Refining a minibinder against a Knr4/Smi1-like protein

The target is a Knr4/Smi1-like domain-containing protein from Pseudonocardiaceae, possibly a single domain of it.

Target sequence: MNDLAGLLVELGLACQDTIVGCTAAEIEQVRADQGGALPEQYEQFLAVMGRSAGELLRGTDFFYPSILGLPTDGRELLVENDATGLLGDGSTIIGMHQGYELYWLDSAGTLFWYKEGNKTTHRDWPSLLAFLEDQARTQASR

Starting binder, 67 residues: PVSAHFRRQARWFARFVEQAEAEARRGDGEALAILERMRERFERILESGDGEELERLIREITRAFLD

The predicted pose of the binder on its target:
């Protein structure tokens, strides 16, 4: 399997110095903010590119420190839309776009994309890695 | 009182402008001037609580710096 960091460089979305992971202390801060264990795939993402992935997802709250407080903000968004039932037990809220789109991983490792105003999720991917690769290829083709 | 939606968008905007200004200070004076005017407008929006103005401002910064 290709390394996602290597793919970002190959696609021209990043270079070596724009892919920046979180420190161990920063990952502990995220863990405390989430209130429990992090999914392994999410912890790996944080370690490799948790602070920056170059141009990938630039402008979305997907990176440290902007992800702090997302569990609270994301649940608030779902409550406002009467959509809390979409968020399964054991889910981890991992991203928010401009305050009105939400991304989470469920307990099975499926990534969901939700848009404000809806009663169903917009899309899903089988893993965080699958989402990030798809997003990278989509963003690079623009 | 402002909505939770407004608060989340305002928080996003404040963080984005701070980051974009830091990047622009490395030599993009035109971008810096645009961002400073957008920050002044944002401060007025925070005082008024005008959610439609905030949404317009977010669309403008997205078009200028992310699209």
């Amino acid at each position: 399997m290709n390394d996602l960091a290597g793919l970002l460089v190959e696609l021209g979305l990043a270079c070596q110095d724009t892919i920046v992971g979180c420190t161990a202390a920063e990952i502990e801060q995220v863990r405390a903010d989430q209130g429990g264990a992090l999914p392994e795939q999410y912890e790996q993402f944080l370690a490799v590119m948790g602070r920056s992935a170059g141009e990938l997802l630039r402008g979305t709250d997907f990176f440290y420190p902007s992800i702090l407080g997302l569990p609270t903000d994301g649940r608030e968004l779902l409550v406002e839309n009467d959509a809390t039932g979409l968020l399964g037990d054991g889910s981890t809220i991992i991203g928010m776009h401009q305050g009105y789109e939400l991304y989470w991983l469920d307990s099975a490792g499926t990534l969901f994309w939700y848009k404000e105003g809806n009663k169903t999720t917009h899309r899903d991917w089988p893993s965080l890695l699958a989402f990030l690769e798809d997003q990278a290829r989509t963003q690079a083709s623009r | 009182p402002v909505s939770a939606h407004f608060r989340r968008q305002a928080r996003w905007f404040a963080r984005f402008v701070e980051q974009a200004e830091a990047e622009a200070r490395r030599g993009d004076g035109e971008a810096l001037a645009i961002l400073e005017r957008m920050r002044e407008r944002f401060e007025r929006i925070l005082e008024s609580g005008d959610g439609e103005e905030l949404e317009r401002l977010i669309r403008e910064i997205t078009r200028a710096f992310l699209d």

The target's site has a helical side, bearing acidic Asp73, Glu76 and Glu80 along with Ser66, Leu70 and Leu77. Strands supply Met96 and Tyr100, and loops add Arg58, Gly59, Asp61, Gln98, Gly99 and Glu116. The binder meets this surface with helices 1 and 3.

All structures and outcomes here come from computational prediction, not measurement. Each design mutates the current lead, initially the starting binder, and is compared with it.

The first design is Q9N/R15K, in helix 1. Binder Gln9 hydrogen-bonds to the backbone of target Gln98, while Arg15 forms a salt bridge with target Asp61 and rests against Ser66. Predicted affinity falls sharply. Lys15 keeps both partners, but Asn9 only grazes the target, so the shorter amide may be the larger problem, though the two mutations are not separated.

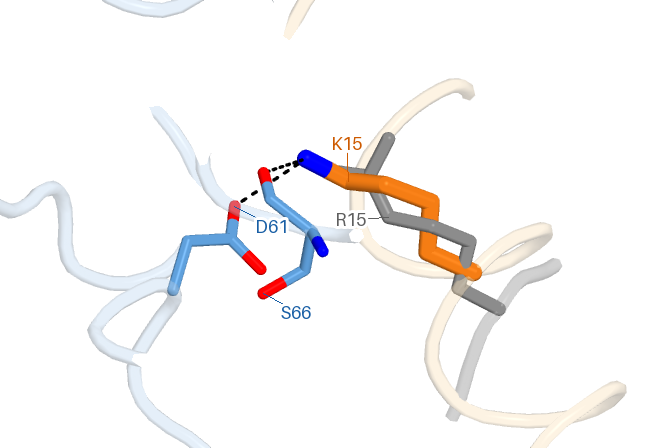
R15K beside target Asp61 and Ser66, with the old side chain gray, the new one orange and target residues blue. Throughout, dashed lines are the polar contacts of just the one model drawn; the text counts only contacts that most of the models share.

L66D changes a helix 3 leucine that lies against target Arg58 and Gly59. This design ranks far lower. It cannot be placed reliably on the target; plausibly, a short, charged side chain cannot replace leucine's nonpolar packing, even beside an arginine.

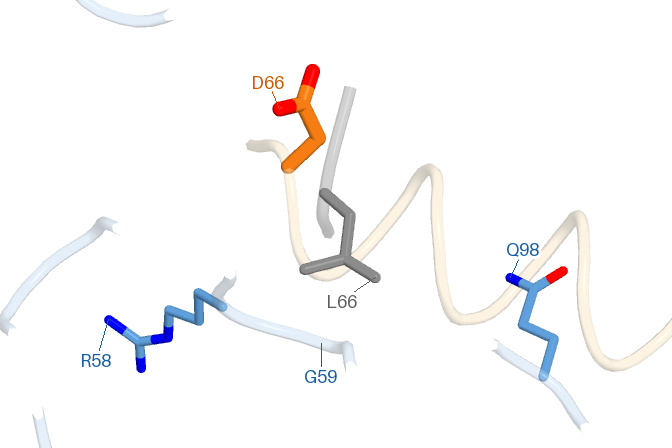
L66D with target Arg58, Gly59 and Gln98.

R8N removes a well-connected binder arginine, which pairs with target Glu76, Glu80 and Glu116, touches Asp73, Leu77 and Met96, and hydrogen-bonds to the Gly99 backbone. Predicted affinity is about unchanged, and the mutation is not kept. Asn8 sits against target Met96 and Gly99, while the backbone of binder Ala4 and His5 gains hydrogen bonds to target Glu80. Either these compensate, or the salt bridges contribute less than they appear to.

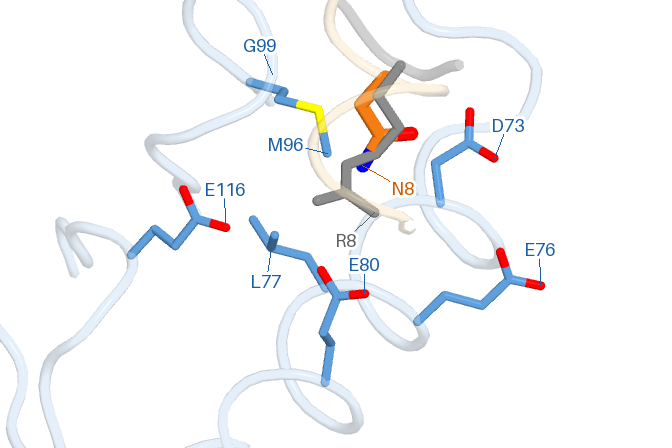
R8N among target Asp73, Glu76, Glu80, Met96, Gly99 and Glu116.

R15Q/T62Y replaces binder Arg15, the partner of target Asp61, and binder Thr62, which hydrogen-bonds to target Gln98. The result is a much poorer predicted binder. Gln15 still touches target Ser66 but has no salt bridge, and bulky Tyr62 hardly meets Gln98. Either loss could be responsible.

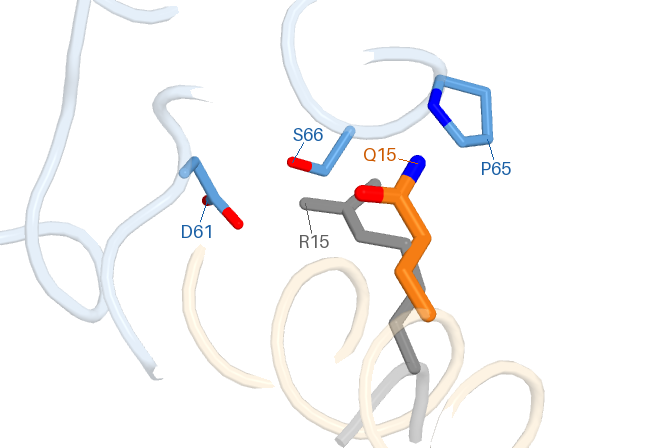
R15Q with target Asp61, Pro65 and Ser66.

L66K puts a positive charge where the binder's leucine covers target Arg58 and Gly59. Predicted affinity drops steeply, and no dependable binding arrangement emerges. Since both charges fare badly here, lost nonpolar packing is a likelier explanation than repulsion from Arg58 alone.

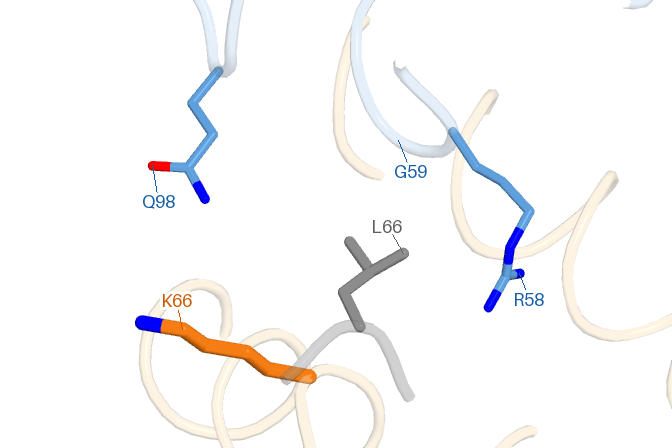
L66K with target Arg58, Gly59 and Gln98.

H5R/R8Y changes binder His5, which hydrogen-bonds to target Glu116, and Arg8, with its bridges to the target's glutamates. The design ranks higher and becomes the current lead. Arg5 forms a salt bridge with Glu116 and leans on target Tyr100. Tyr8 packs against target Asp73, Met96, Gln98 and Gly99, and hydrogen-bonds to Asp61 and the Met96 backbone. Binder Gln9 and Glu55 also gain hydrogen bonds to Tyr100. The pair seems to divide the work, with position 5 supplying charge while a ring fills the space at position 8.

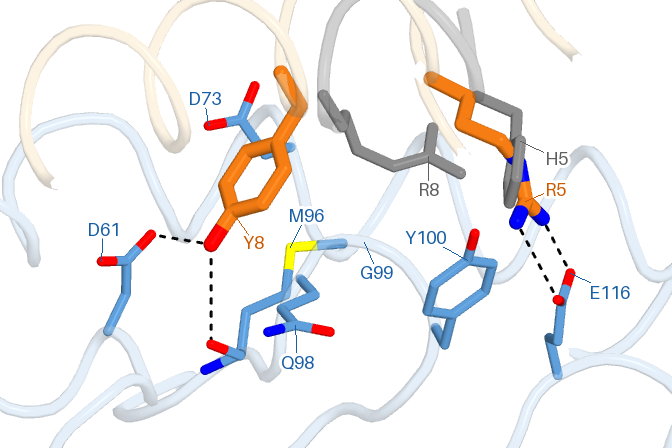
H5R/R8Y with target Asp61, Asp73, Met96, Gln98, Gly99, Tyr100 and Glu116.

W12N/E55Y alters both contacting helices. Binder Trp12 lies on target Gly59 and Gln98 and hydrogen-bonds to the Gly59 backbone, while binder Glu55 engages target Tyr100. Predicted affinity falls a long way. Asn12 finds a hydrogen bond to target Asp61, but Tyr55 makes no lasting contact. A small polar residue probably cannot replace tryptophan's broad surface, although position 55 may share the blame.

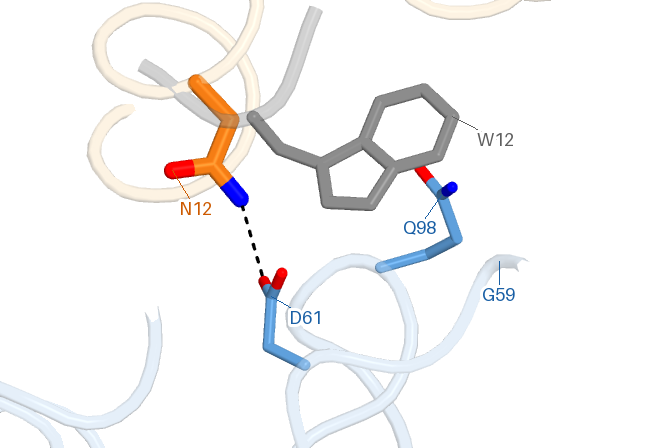
W12N with target Gly59, Asp61 and Gln98.

In R5A/E23F, both original binder residues form salt bridges: Arg5 with target Glu116, and Glu23 with target Arg58. The design ranks far below the current lead. Its placement is too uncertain to read new contacts, though losing charge pairs at opposite ends of helix 1 is a reasonable explanation.

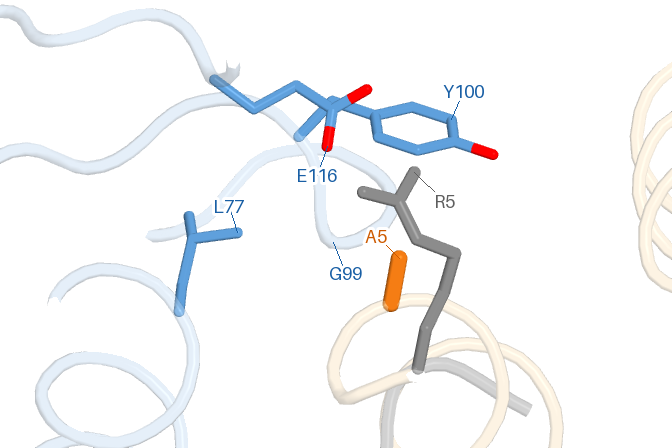
R5A with target Leu77, Gly99, Tyr100 and Glu116.

E55M replaces the binder glutamate that touches and hydrogen-bonds to target Tyr100. Predicted affinity rises, and the mutation joins H5R/R8Y in the current lead. Met55 packs against Tyr100, binder Arg5 adds packing with target Gly99 and Glu116, and the binder's Ala4 backbone bonds to target Glu80. Hydrogen bonds from binder Tyr8, Gln9 and Trp12 to target Met96, Tyr100 and Gly59, respectively, disappear. A flexible, nonpolar side chain apparently suits the Tyr100 ring better than a carboxylate, which is costly to shield from water.

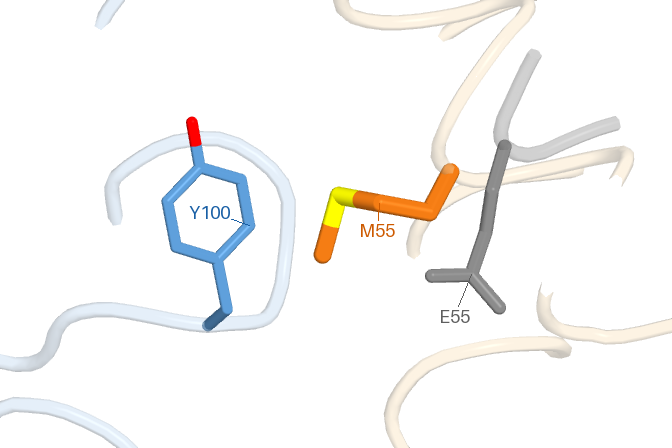
E55M beside target Tyr100.

R5E/R7V swaps out the binder arginines that pair with target Glu116 and Glu76, respectively. This is a far poorer predicted binder, with no trustworthy modelled position. Reversing one positive charge and removing another probably spoils the match to this acidic surface.

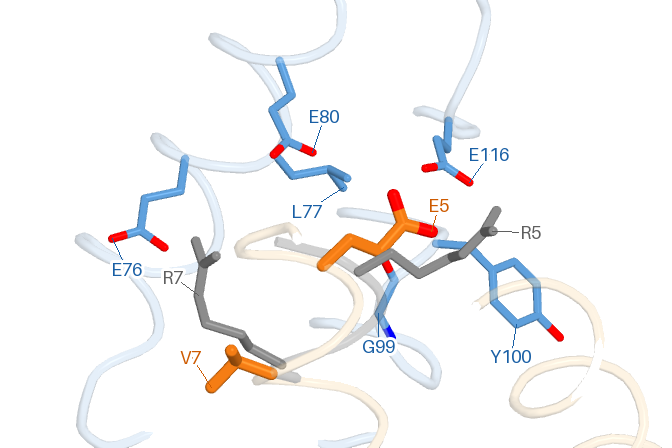
R5E/R7V laid onto the earlier design's pose, with target Glu76, Glu80, Tyr100 and Glu116.

R7E/Q9Y changes binder Arg7, paired with target Glu76, and binder Gln9, bonded to the target's Gln98 backbone. The design ranks much lower, and its contacts cannot be assigned with confidence. Glu7 may repel Glu76, Tyr9 may crowd the loop, or both.

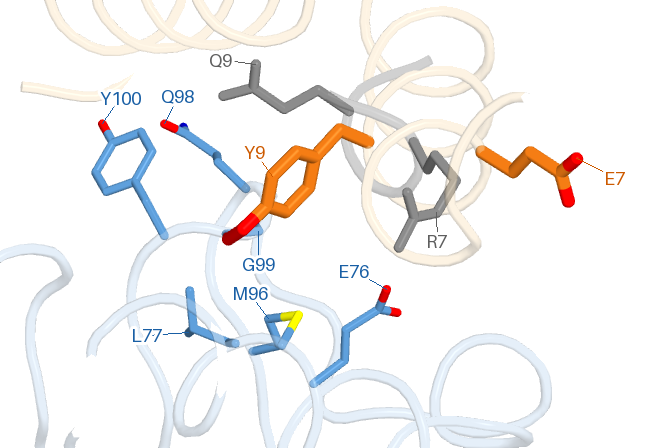
R7E/Q9Y with target Glu76, Gln98, Gly99 and Tyr100.

L66A shortens the binder leucine resting on target Arg58 and Gly59. Predicted affinity falls heavily. Ala66 has no consistent contact, and binder Trp12, Ile58 and Thr62 all lose interactions with target Gln98. Because alanine adds no charge, this suggests that leucine's nonpolar bulk itself matters, perhaps by seating its neighbors.

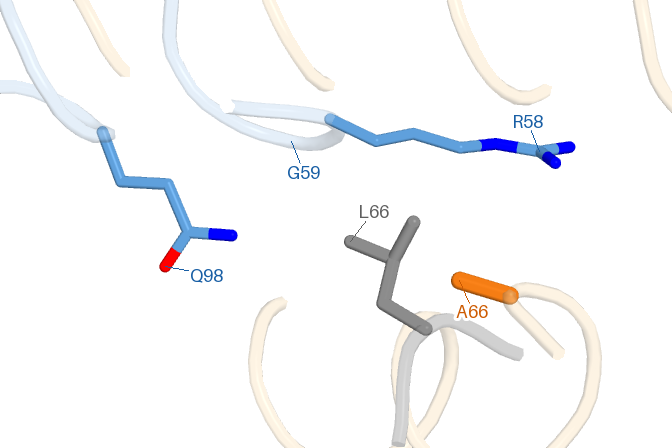
L66A with target Arg58, Gly59 and Gln98.

Y8R restores the starting residue in place of binder Tyr8, which now hydrogen-bonds to target Asp61 and nestles among Leu70, Asp73, Met96, Gln98 and Gly99. The design ranks lower. Arg8 regains salt bridges to target Glu76 and Glu80 but makes no bond to Asp61. This single reversal shows that tyrosine is favored alongside Arg5 and Met55, probably because its snug fit outweighs those charge pairs.

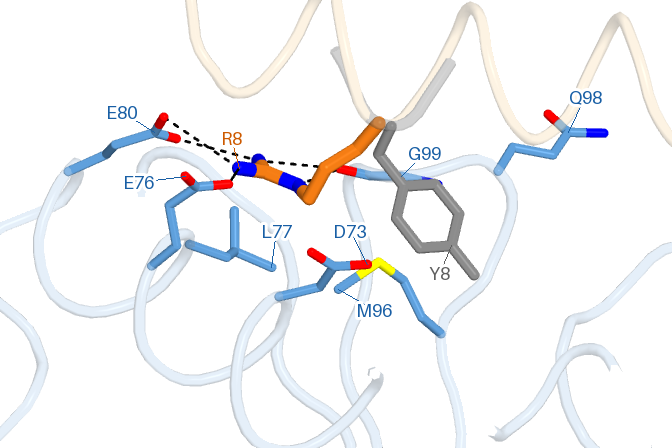
Y8R with target Asp73, Glu76, Glu80, Met96, Gln98 and Gly99.

I58P substitutes a helix 3 isoleucine that packs against target Gln98. The outcome is a much poorer predicted binder, without a reliable placement. Proline lacks the backbone NH that a helix uses for hydrogen bonding, so it may distort helix 3 as well as remove packing.

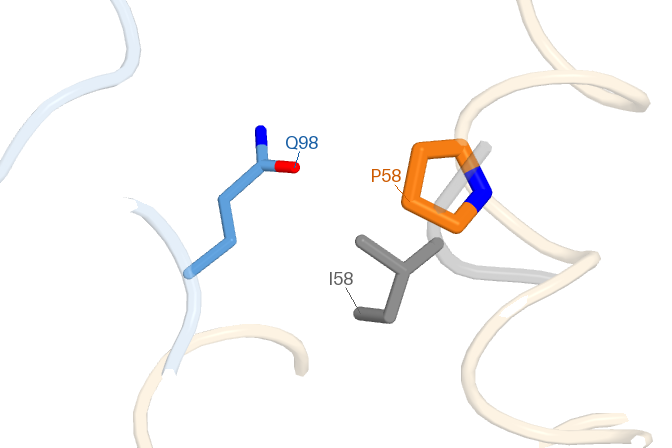
I58P laid onto the earlier design's pose, beside target Gln98.

Y8F/F65Y takes the hydroxyl from binder Tyr8, which bonds to target Asp61, and adds one to binder Phe65, whose backbone bonds to target Arg58. Predicted affinity falls. Tyr65 preserves the backbone bond, whereas Phe8 touches target Asp73, Glu76, Met96 and Gly99 but loses Asp61, Leu70 and Gln98. That points toward the hydroxyl at position 8, without ruling out a cost from F65Y.

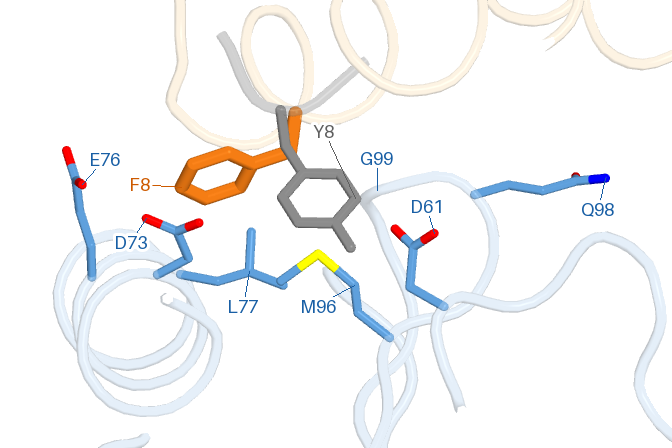
Y8F with target Asp61, Asp73, Glu76, Met96, Gln98 and Gly99.

M55V puts a short, branched side chain where the binder's methionine meets target Tyr100. It ranks far lower. Val55 still touches Tyr100, and the hydrogen bonds that binder Tyr8, Gln9 and Trp12 lost with E55M return, so the contacts do not explain the drop. Valine's shorter reach and weaker preference for helices are possible causes.

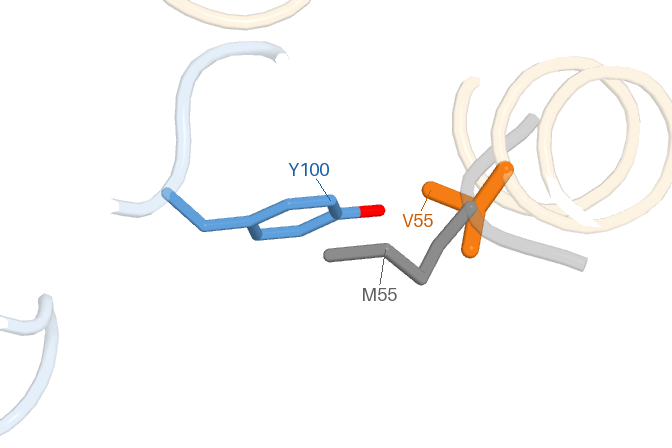
M55V beside target Tyr100.

T62S trims a methyl group from the binder threonine that hydrogen-bonds to target Gln98. The design ranks about level with the current lead and is not adopted. Ser62 keeps the bond, suggesting that the hydroxyl matters more than the methyl.

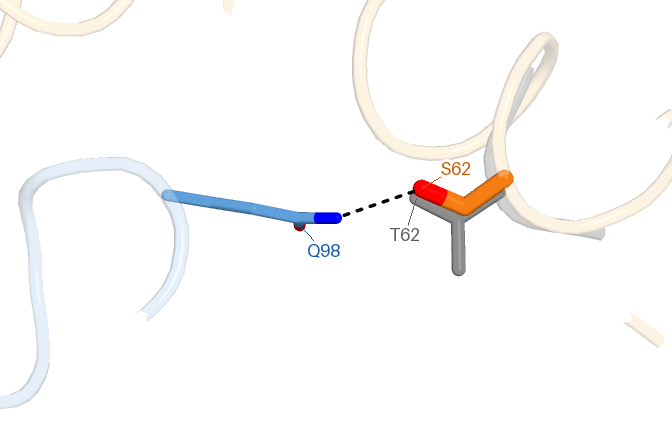
T62S beside target Gln98.

The best design overall is H5R/R8Y/E55M, a better predicted binder than the start, with a confidently modelled interface.

Final sequence: PVSARFRYQARWFARFVEQAEAEARRGDGEALAILERMRERFERILESGDGEELMRLIREITRAFLD

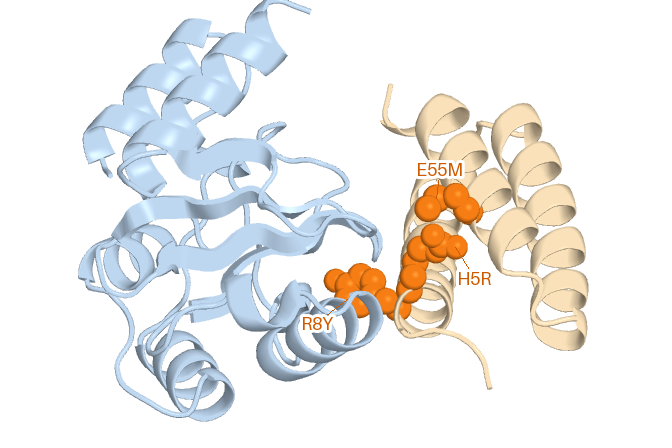
The whole final complex, with the target pale blue, the binder pale orange and the H5R/R8Y/E55M side chains as orange spheres.

On binder helix 1, the predictions favor a tyrosine at position 8, packing near target Met96 and reaching Asp61 with its hydroxyl. Around it, arginines at 5, 7, 11 and 15 match target Glu116, Glu76, Asp73 and Asp61, while binder Gln9 and Trp12 hold target Gln98. Support for these surrounding residues is less direct, since Arg11 is never mutated and the others change only in pairs.

On helix 3, they favor a long, flexible, nonpolar methionine at 55 against target Tyr100, isoleucine at 58 and a small hydroxyl side chain at 62 against target Gln98, and leucine at 66 against target Arg58 and Gly59. They disfavor charged or tiny residues at 66, proline at 58, valine at 55 and, probably, acidic residues facing the target's glutamates. Extra salt bridges or hydrogen bonds do not by themselves raise predicted affinity here; the fit of the side chain appears to matter more.